# Changing a minibinder for D,D-heptose 1,7-bisphosphate phosphatase

The target was D,D-heptose 1,7-bisphosphate phosphatase from Lactobacillales.

Target sequence: MVIKTVFIDRDGTIGGDGHFMAIHQFEPYPGSVAAIRSLRMAGLQVFALTNQTKIAAGQLDEAALRISLLEMGCSDAFICPHAENAGCPCRKPKTGLIAQAHLRYRFANRDAVIVGDSYLADMQCAINAGILGIHVATGRGDAGYQEVAGSFVECASLADAATWILAQQGNGK

Starting binder sequence: SIAEVERQMRRVARQVLRLDKRIWKIRAGIEGKSDERKARALKAIKRLRKRIGRLAREYLRLRRERRRLRRQQ

Predicted complex (target, then binder):
């Protein structure tokens, strides 16, 4: 397997505790920014893939969030700005953000991974999109594990996930 | 140069983040206030969001310029 595209969640994956954090309160975990940058240096596209209900509430500016994610090294960001009960097609575990990524970038789902701390949002989105899921133990931990039927790569953190991803490039068969 | 473009990108990003923090402060400061004060605050937030929008477009312009310069190396 040769991975070319990496989708990463923000809250609980890049940093924070898995709950919403404002941009000025948000602190990446040690190694998160370095992990993003190492994937980019290896030639991979790295996209943020995040649900942000506070945008609909007027509490978070989507453009500011995008800039903050680009500054951490992401290639681009795909952001669901809707309230939880809005019925939108893009809130994870729905796959609308992946469809948006296909509109802007060339990649095959078989060459992509989704990295996230939430089984119910991130791993279920991976199942629904037919993309390999990498679960990280930061943030939400094992919450929702029993409610998701699938196989995932399990890593301790985004930094560990990046190491695993880069190791797969050396096994390019 | 690429270094100069990257310096300008960081400068613009910092300004965007400062404006976003100002929006958070305004929203926190109007909890429990009169309808008139809330309306005034929402108007100020709208202006700050427009400023953020302009700065975000400049950031993306600089990012495209960086990509162009990298292709020349």
């Amino acid at each position: 397997m040769v991975i070319k595209t990496v989708f990463i969640d923000r809250d609980g994956t890049i940093g924070g505790d898995g709950h919403f954090m404002a941009i000025h309160q948000f602190e990446p975990y040690p190694g998160s920014v370095a992990a993003i940058r190492s994937l980019r240096m290896a030639g991979l596209q790295v996209f943020a893939l995040t649900n942000q209900t506070k945008i609909a509430a007027g509490q978070l500016d989507e453009a500011a969030l995008r800039i903050s994610l680009l500054e951490m090294g992401c290639s681009d960001a795909f952001i669901c700005p809707h309230a939880e009960n809005a019925g939108c097609p893009c809130r994870k575990p729905k796959t609308g953000l992946i469809a948006q990524a296909h509109l802007r970038y060339r990649f095959a789902n078989r060459d992509a991974v989704i990295v996230g701390d939430s089984y119910l949002a991130d791993m279920q989105c991976a199942i629904n999109a037919g993309i390999l899921g990498i679960h990280v133990a930061t943030g939400r931990g094992d919450a929702g594990y029993q409610e998701v039927a699938g196989s995932f790569v399990e890593c301790a953190s985004l930094a560990d996930a990046a190491t695993w991803i880069l190791a797969q490039q050396g096994n390019g068969k | 140069s690429i270094a100069e473009v990257e310096r300008q990108m960081r400068r613009v990003a910092r300004q965007v983040l400062r404006l976003d923090k100002r929006i958070w402060k305004i929203r926190a400061g109007i909890e429990g206030k009169s309808d008139e004060r809330k309306a005034r605050a929402l108007k100020a937030i709208k202006r700050l969001r427009k400023r953020i929008g302009r700065l975000a477009r400049e950031y993306l312009r600089l990012r495209r310029e960086r990509r162009r310069l990298r292709r020349q190396q």

All structures and binding outcomes here were predicted by computer, and none was measured in an assay.

Mutant 1. With A13K and R27Q, the design was expected to be a much weaker binder than the starting sequence, which remained the baseline. K13 added a salt bridge to target E71 and touched target I67, while binder A56 lost contact with I67. R27 had hydrogen-bonded to the target backbone at A57 and G58, but the shorter glutamine reached only G58. Either change could have been responsible.

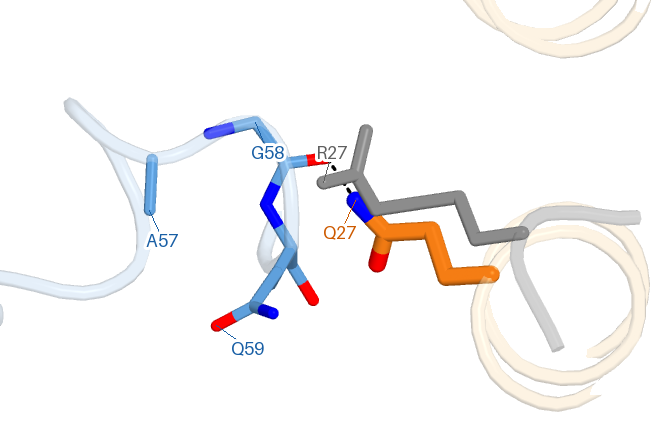
R27Q beside target A57, G58 and Q59, with the old side chain in gray, the new one in orange and target residues in blue. In every panel, a dashed line is a polar contact in that particular model; the description keeps to bonds found in a majority of the models.

Mutant 2. Pairing W24S with A56L gave a far weaker predicted binder, with no reliable position on the target. In the baseline, W24 on the binder's first helix lay against target A22 and H24, and A56 on the second met target I67. Serine may have removed a useful broad surface, or leucine may have crowded a spot suited to alanine.

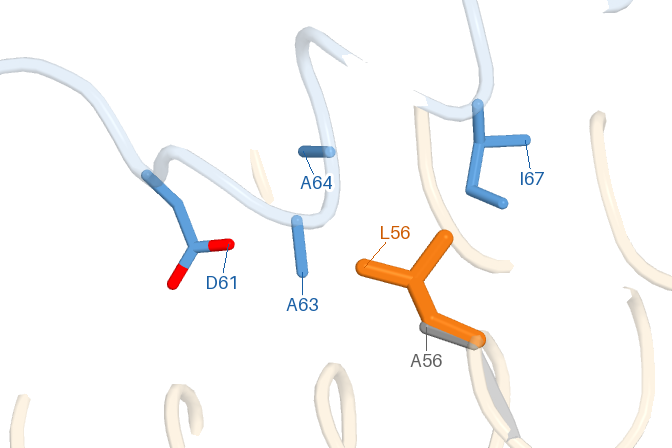
A56L overlaid on the baseline's pose, near target D61, A63, A64 and I67.

Mutant 3. A56M and R63H were also expected to weaken binding greatly, and the mutant could not be placed with confidence. Binder R63 had touched target L70 and hydrogen-bonded to the backbone of target S75. Histidine may have been too short to do the same, while methionine put extra bulk next to target I67.

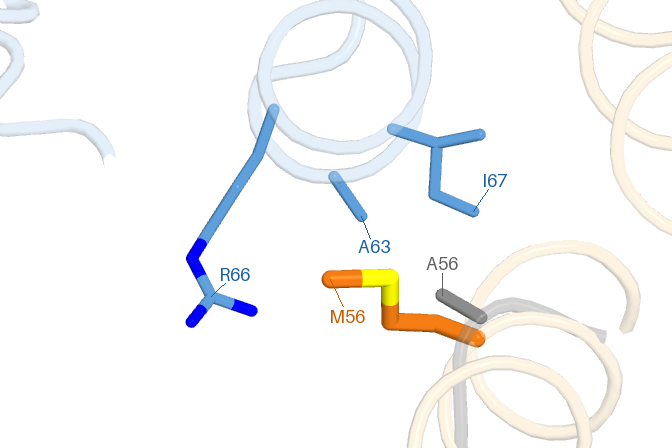
A56M with target A63, R66 and I67.

Mutant 4. The combination of D20Y and W24V was predicted to bind much more weakly. Binder D20 had rested on target A64, and W24 on target A22 and H24. The binder now sat elsewhere, with Y20 against target A137, T138 and A156, and V24 against target E154 and A156. The move suggested that the original site no longer fit the reshaped helix.

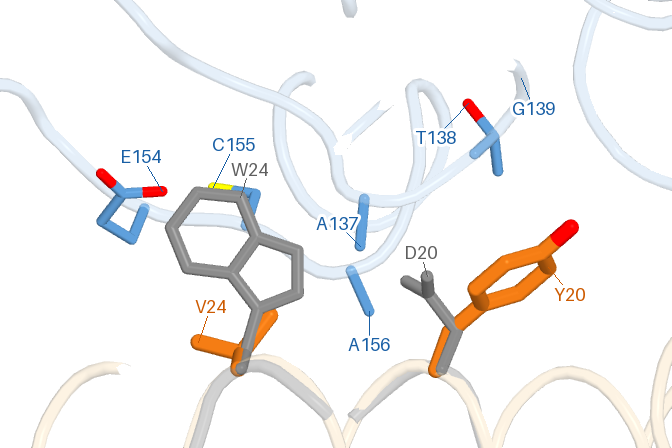
D20Y and W24V near target A137, T138, E154 and A156, with the baseline binder laid onto the mutant's pose.

Mutant 5. Next came K21L with R49D, and expected binding fell sharply. Binder K21 had contacted target H24, and binder R49 had donated a hydrogen bond to the backbone of target G58. No dependable complex emerged. An aspartate side chain cannot donate that bond, and its charge may have been unwelcome near target D61, though the leucine could also have contributed.

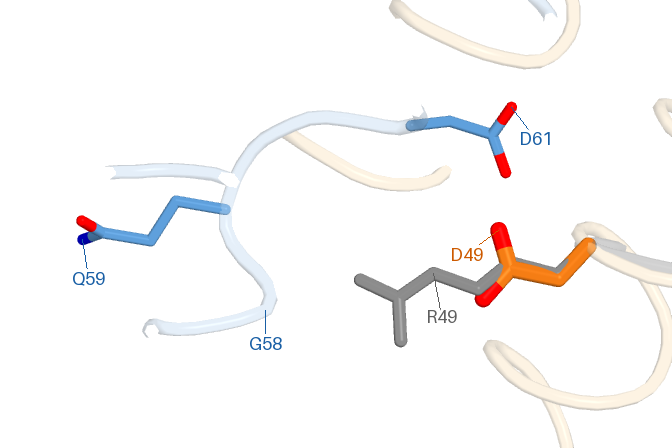
R49D superimposed on the baseline's pose, beside target G58, Q59 and D61.

Mutant 6. The design carrying K21E and A28S was expected to be a stronger binder. E21 kept the contact with target H24. Where A28 had made no consistent contact, the serine's hydroxyl formed a hydrogen bond to target Q59, although binder R27 lost its bond to target G58. The new bond was a plausible source of the gain, but neither change was tried alone. Both were carried into the new baseline.

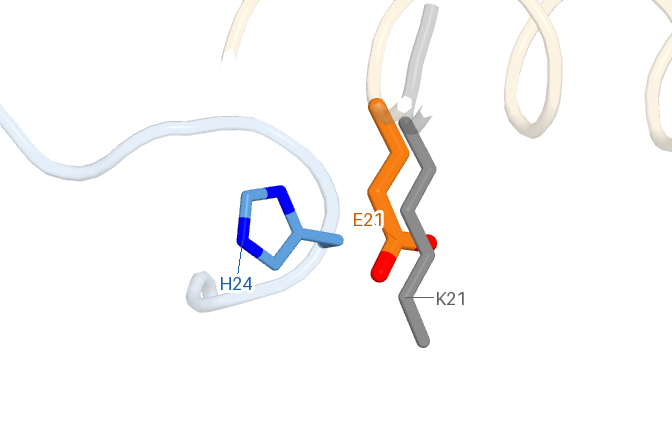
K21E next to target H24.

Mutant 7. Two arginines, A56R and Y59R, made for a much weaker predicted binder than the new baseline, with no trustworthy pose. Binder Y59 had covered target I67, L70 and E71 and hydrogen-bonded to E71, while A56 shared the contact with I67. Long, charged side chains probably suited this largely hydrophobic patch poorly, even with a glutamate at its edge.

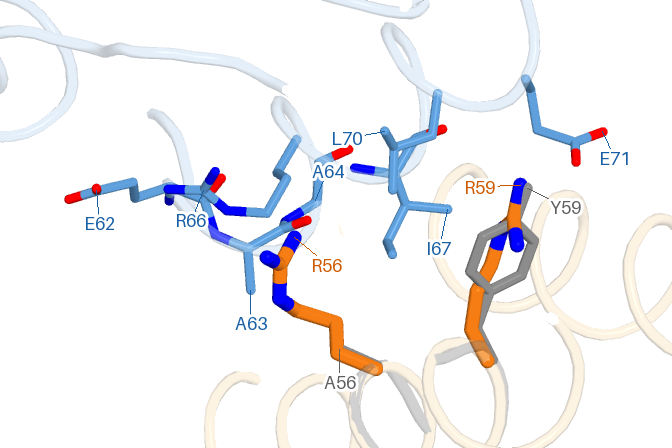
A56R and Y59R on the baseline's pose, with target residues including I67, L70 and E71.

Mutant 8. When R27Y was combined with A56M, the expected result was again a far weaker binder. R27 had held the target loop from A57 to Q59. In the mutant the binder relocated, putting Y27 on target T163, W164 and A167, and M56 on target Y29, P30 and T138. Losing the arginine's backbone bond, enlarging position 56, or both may have dislodged it.

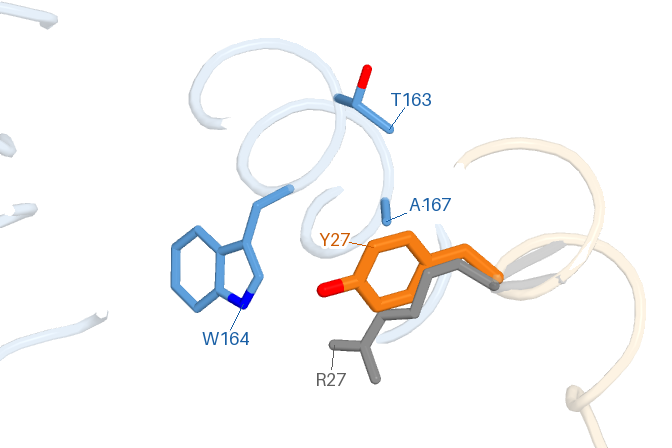
R27Y near target T163, W164 and A167, with the baseline binder laid onto the mutant's pose.

Mutant 9. L17N and D20E brought a large drop in predicted binding and left the binder's placement uncertain. In the baseline, L17 lay against target I23 and S68, while D20 touched target A64 and hydrogen-bonded to the backbone of target D61. Polar asparagine was likely a poor partner for I23, and glutamate's extra carbon may have spoiled the geometry of the backbone bond.

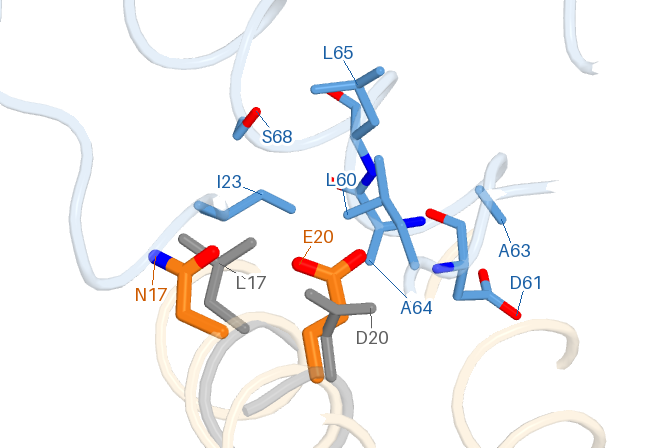
L17N and D20E on the baseline's pose, among target residues including I23, D61, A64 and S68.

Mutant 10. Reversing two charges with R10E and R49E was expected to produce a much weaker binder. R10 had only grazed target E71, whereas R49 had bonded to the backbone of target G58. The pose changed, and neither glutamate found a lasting contact. Repulsion from the target's acidic E71 and D61 was one possible reason.

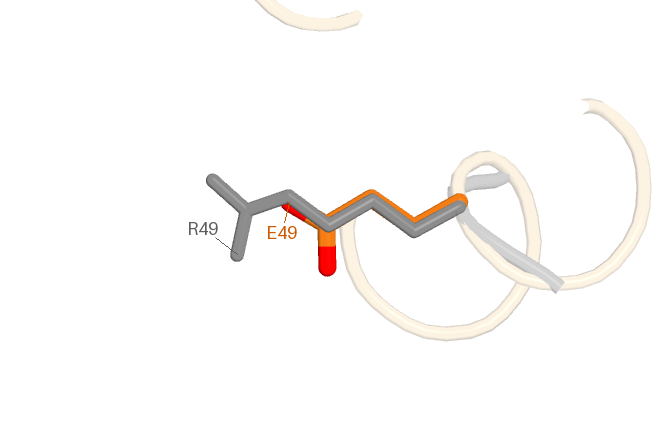
R49E with the baseline binder laid onto the mutant's pose and no target residue near enough to draw.

Mutant 11. L17V together with R71A yielded a stronger predicted binder. The smaller, still hydrophobic V17 stayed on target I23 and exchanged target S68 for H24. Elsewhere, binder D20 gained contact with target I23, binder I52 met target A64, and binder R49 formed a salt bridge with target D61. Binder position 71 had no regular target contact before or after. Valine may have let the helices settle more snugly, but its effect was not isolated. Both changes joined the baseline.

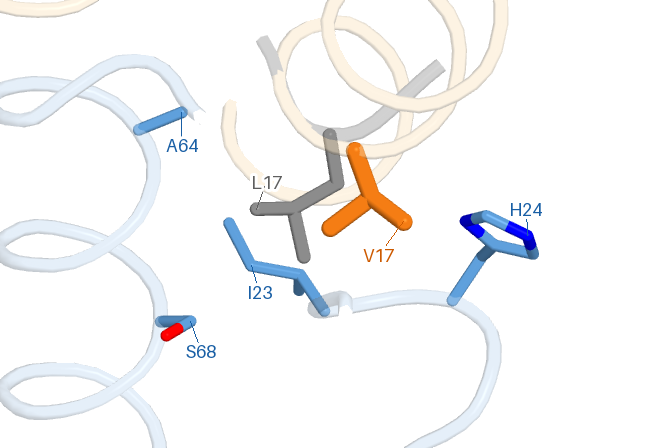
L17V with target I23, H24, A64 and S68.

Mutant 12. A13K returned alongside R63E, and the mutant was expected to be a weaker binder than the updated baseline. K13 again made a salt bridge to target E71, and E63 removed a positive charge near target R40. However, E63 only brushed target L70 and lacked the bond to target S75, and binder Y59 lost its hydrogen bond to E71. Better charge pairing apparently did not repay those losses.

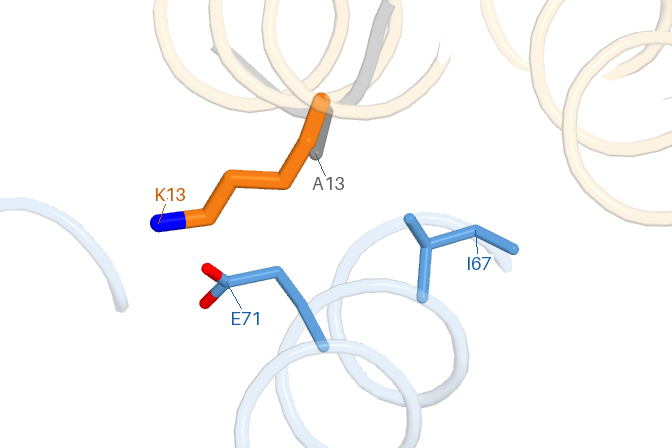
A13K beside target I67 and E71.

Mutant 13. With R10N and I52Y, predicted binding was far weaker, and no convincing pose was found. R10 had been marginal to the interface, but I52 had sat against target D61 and A64. That made the bulky tyrosine the likelier culprit, though the pair could not be separated.

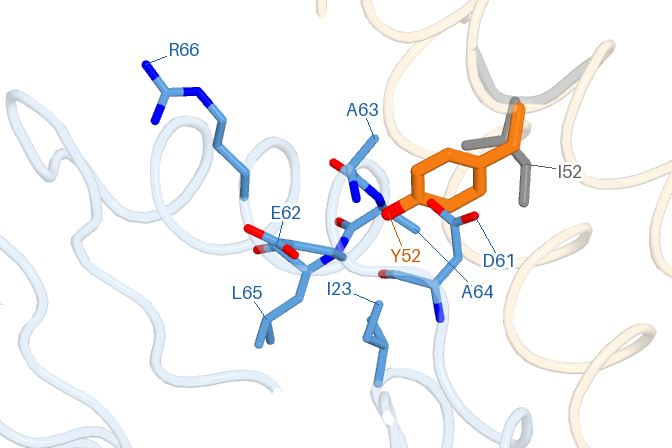
I52Y overlaid on the baseline's pose, near target I23 and D61 through R66.

Mutant 14. W24S and A56L, tried again on the current baseline, were once more expected to give a much weaker binder, whose position was unresolved. By now W24 touched target Q59 as well as A22 and H24, and A56 still met target I67. The changes gathered since mutant 2 did not rescue this pair.

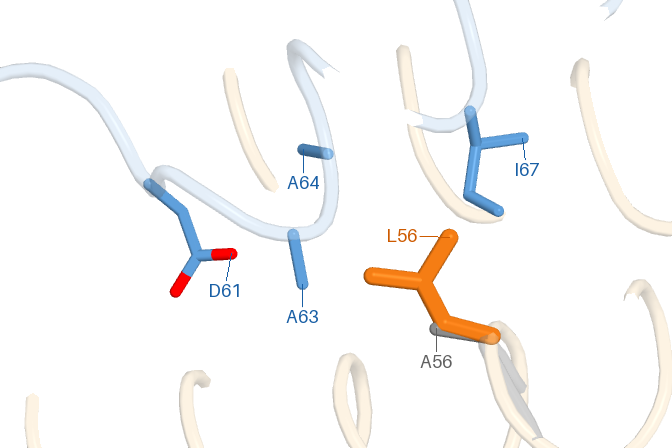
A56L placed on the baseline's pose, with target D61, A63, A64 and I67.

Mutant 15. The changes R10Y and A13V left a far weaker predicted binder that lacked a reliable pose. A13 had rested against target E71, which R10 touched only lightly. Branched valine may have crowded that spot or destabilized the helix, and the tyrosine removed a positive charge near the glutamate.

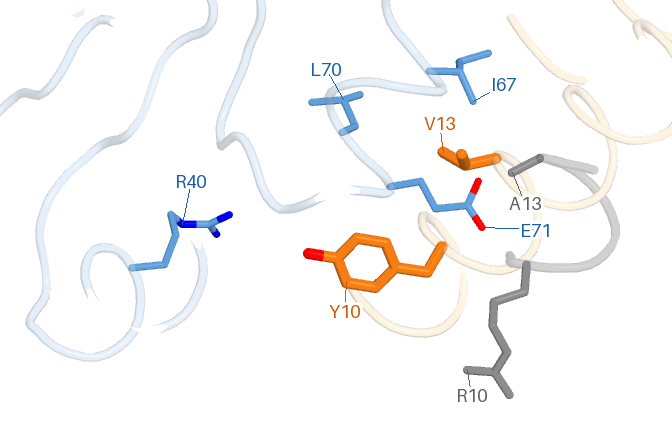
R10Y and A13V with target R40, I67, L70 and E71.

Mutant 16. For L60F with R63A, the expectation was a weaker binder. L60 had scarcely reached target L70, whereas F60 lay against both I67 and L70. A63, however, gave up the arginine's contacts with target L70 and S75, and the contacts that binder D20, R49 and I52 had gained in mutant 11 disappeared. The added aromatic packing seemed insufficient to compensate.

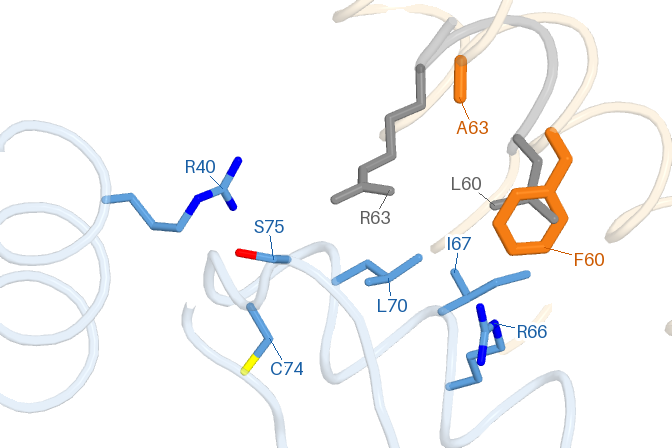
L60F and R63A among target residues including R40, I67, L70 and S75.

The best design overall was mutant 11, which carried L17V, K21E, A28S and R71A. Its interface was modelled with confidence, and it was expected to be a stronger binder than the start.

Final binder sequence: SIAEVERQMRRVARQVVRLDERIWKIRSGIEGKSDERKARALKAIKRLRKRIGRLAREYLRLRRERRRLRAQQ

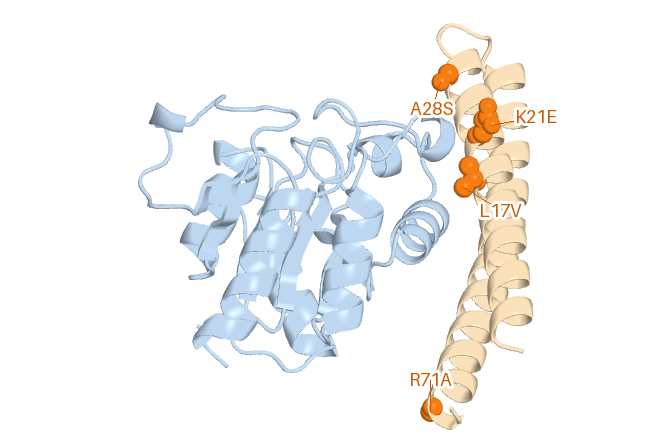
The final complex, with the target in pale blue, the binder in pale orange and side chains that differ from the start as orange spheres.

On the binder's first helix, the predictions favored a compact hydrophobic residue at 17 and a broad aromatic at 24, together covering target A22 to H24. Binder V16 and D20 met target A64, and E21 met target H24. On the second helix, they favored I52 against target D61 and A64, a small A56 against target I67, and Y59 across target I67, L70 and E71.

Around that packing, the preferred design offered hydrogen-bonding side chains to the target's loops. Binder D20, R27, S28 and R49 engaged the target stretch from A57 to D61, and binder R63 reached target S75 despite the like charge of nearby target R40.

The predictions disfavored mutants that enlarged binder A13, D20, I52 or A56, shrank W24, made position 17 polar, or replaced Y59 or the arginines at 27, 49 and 63. Because every change came with a partner, these were patterns across pairs, and no single residue's contribution was established.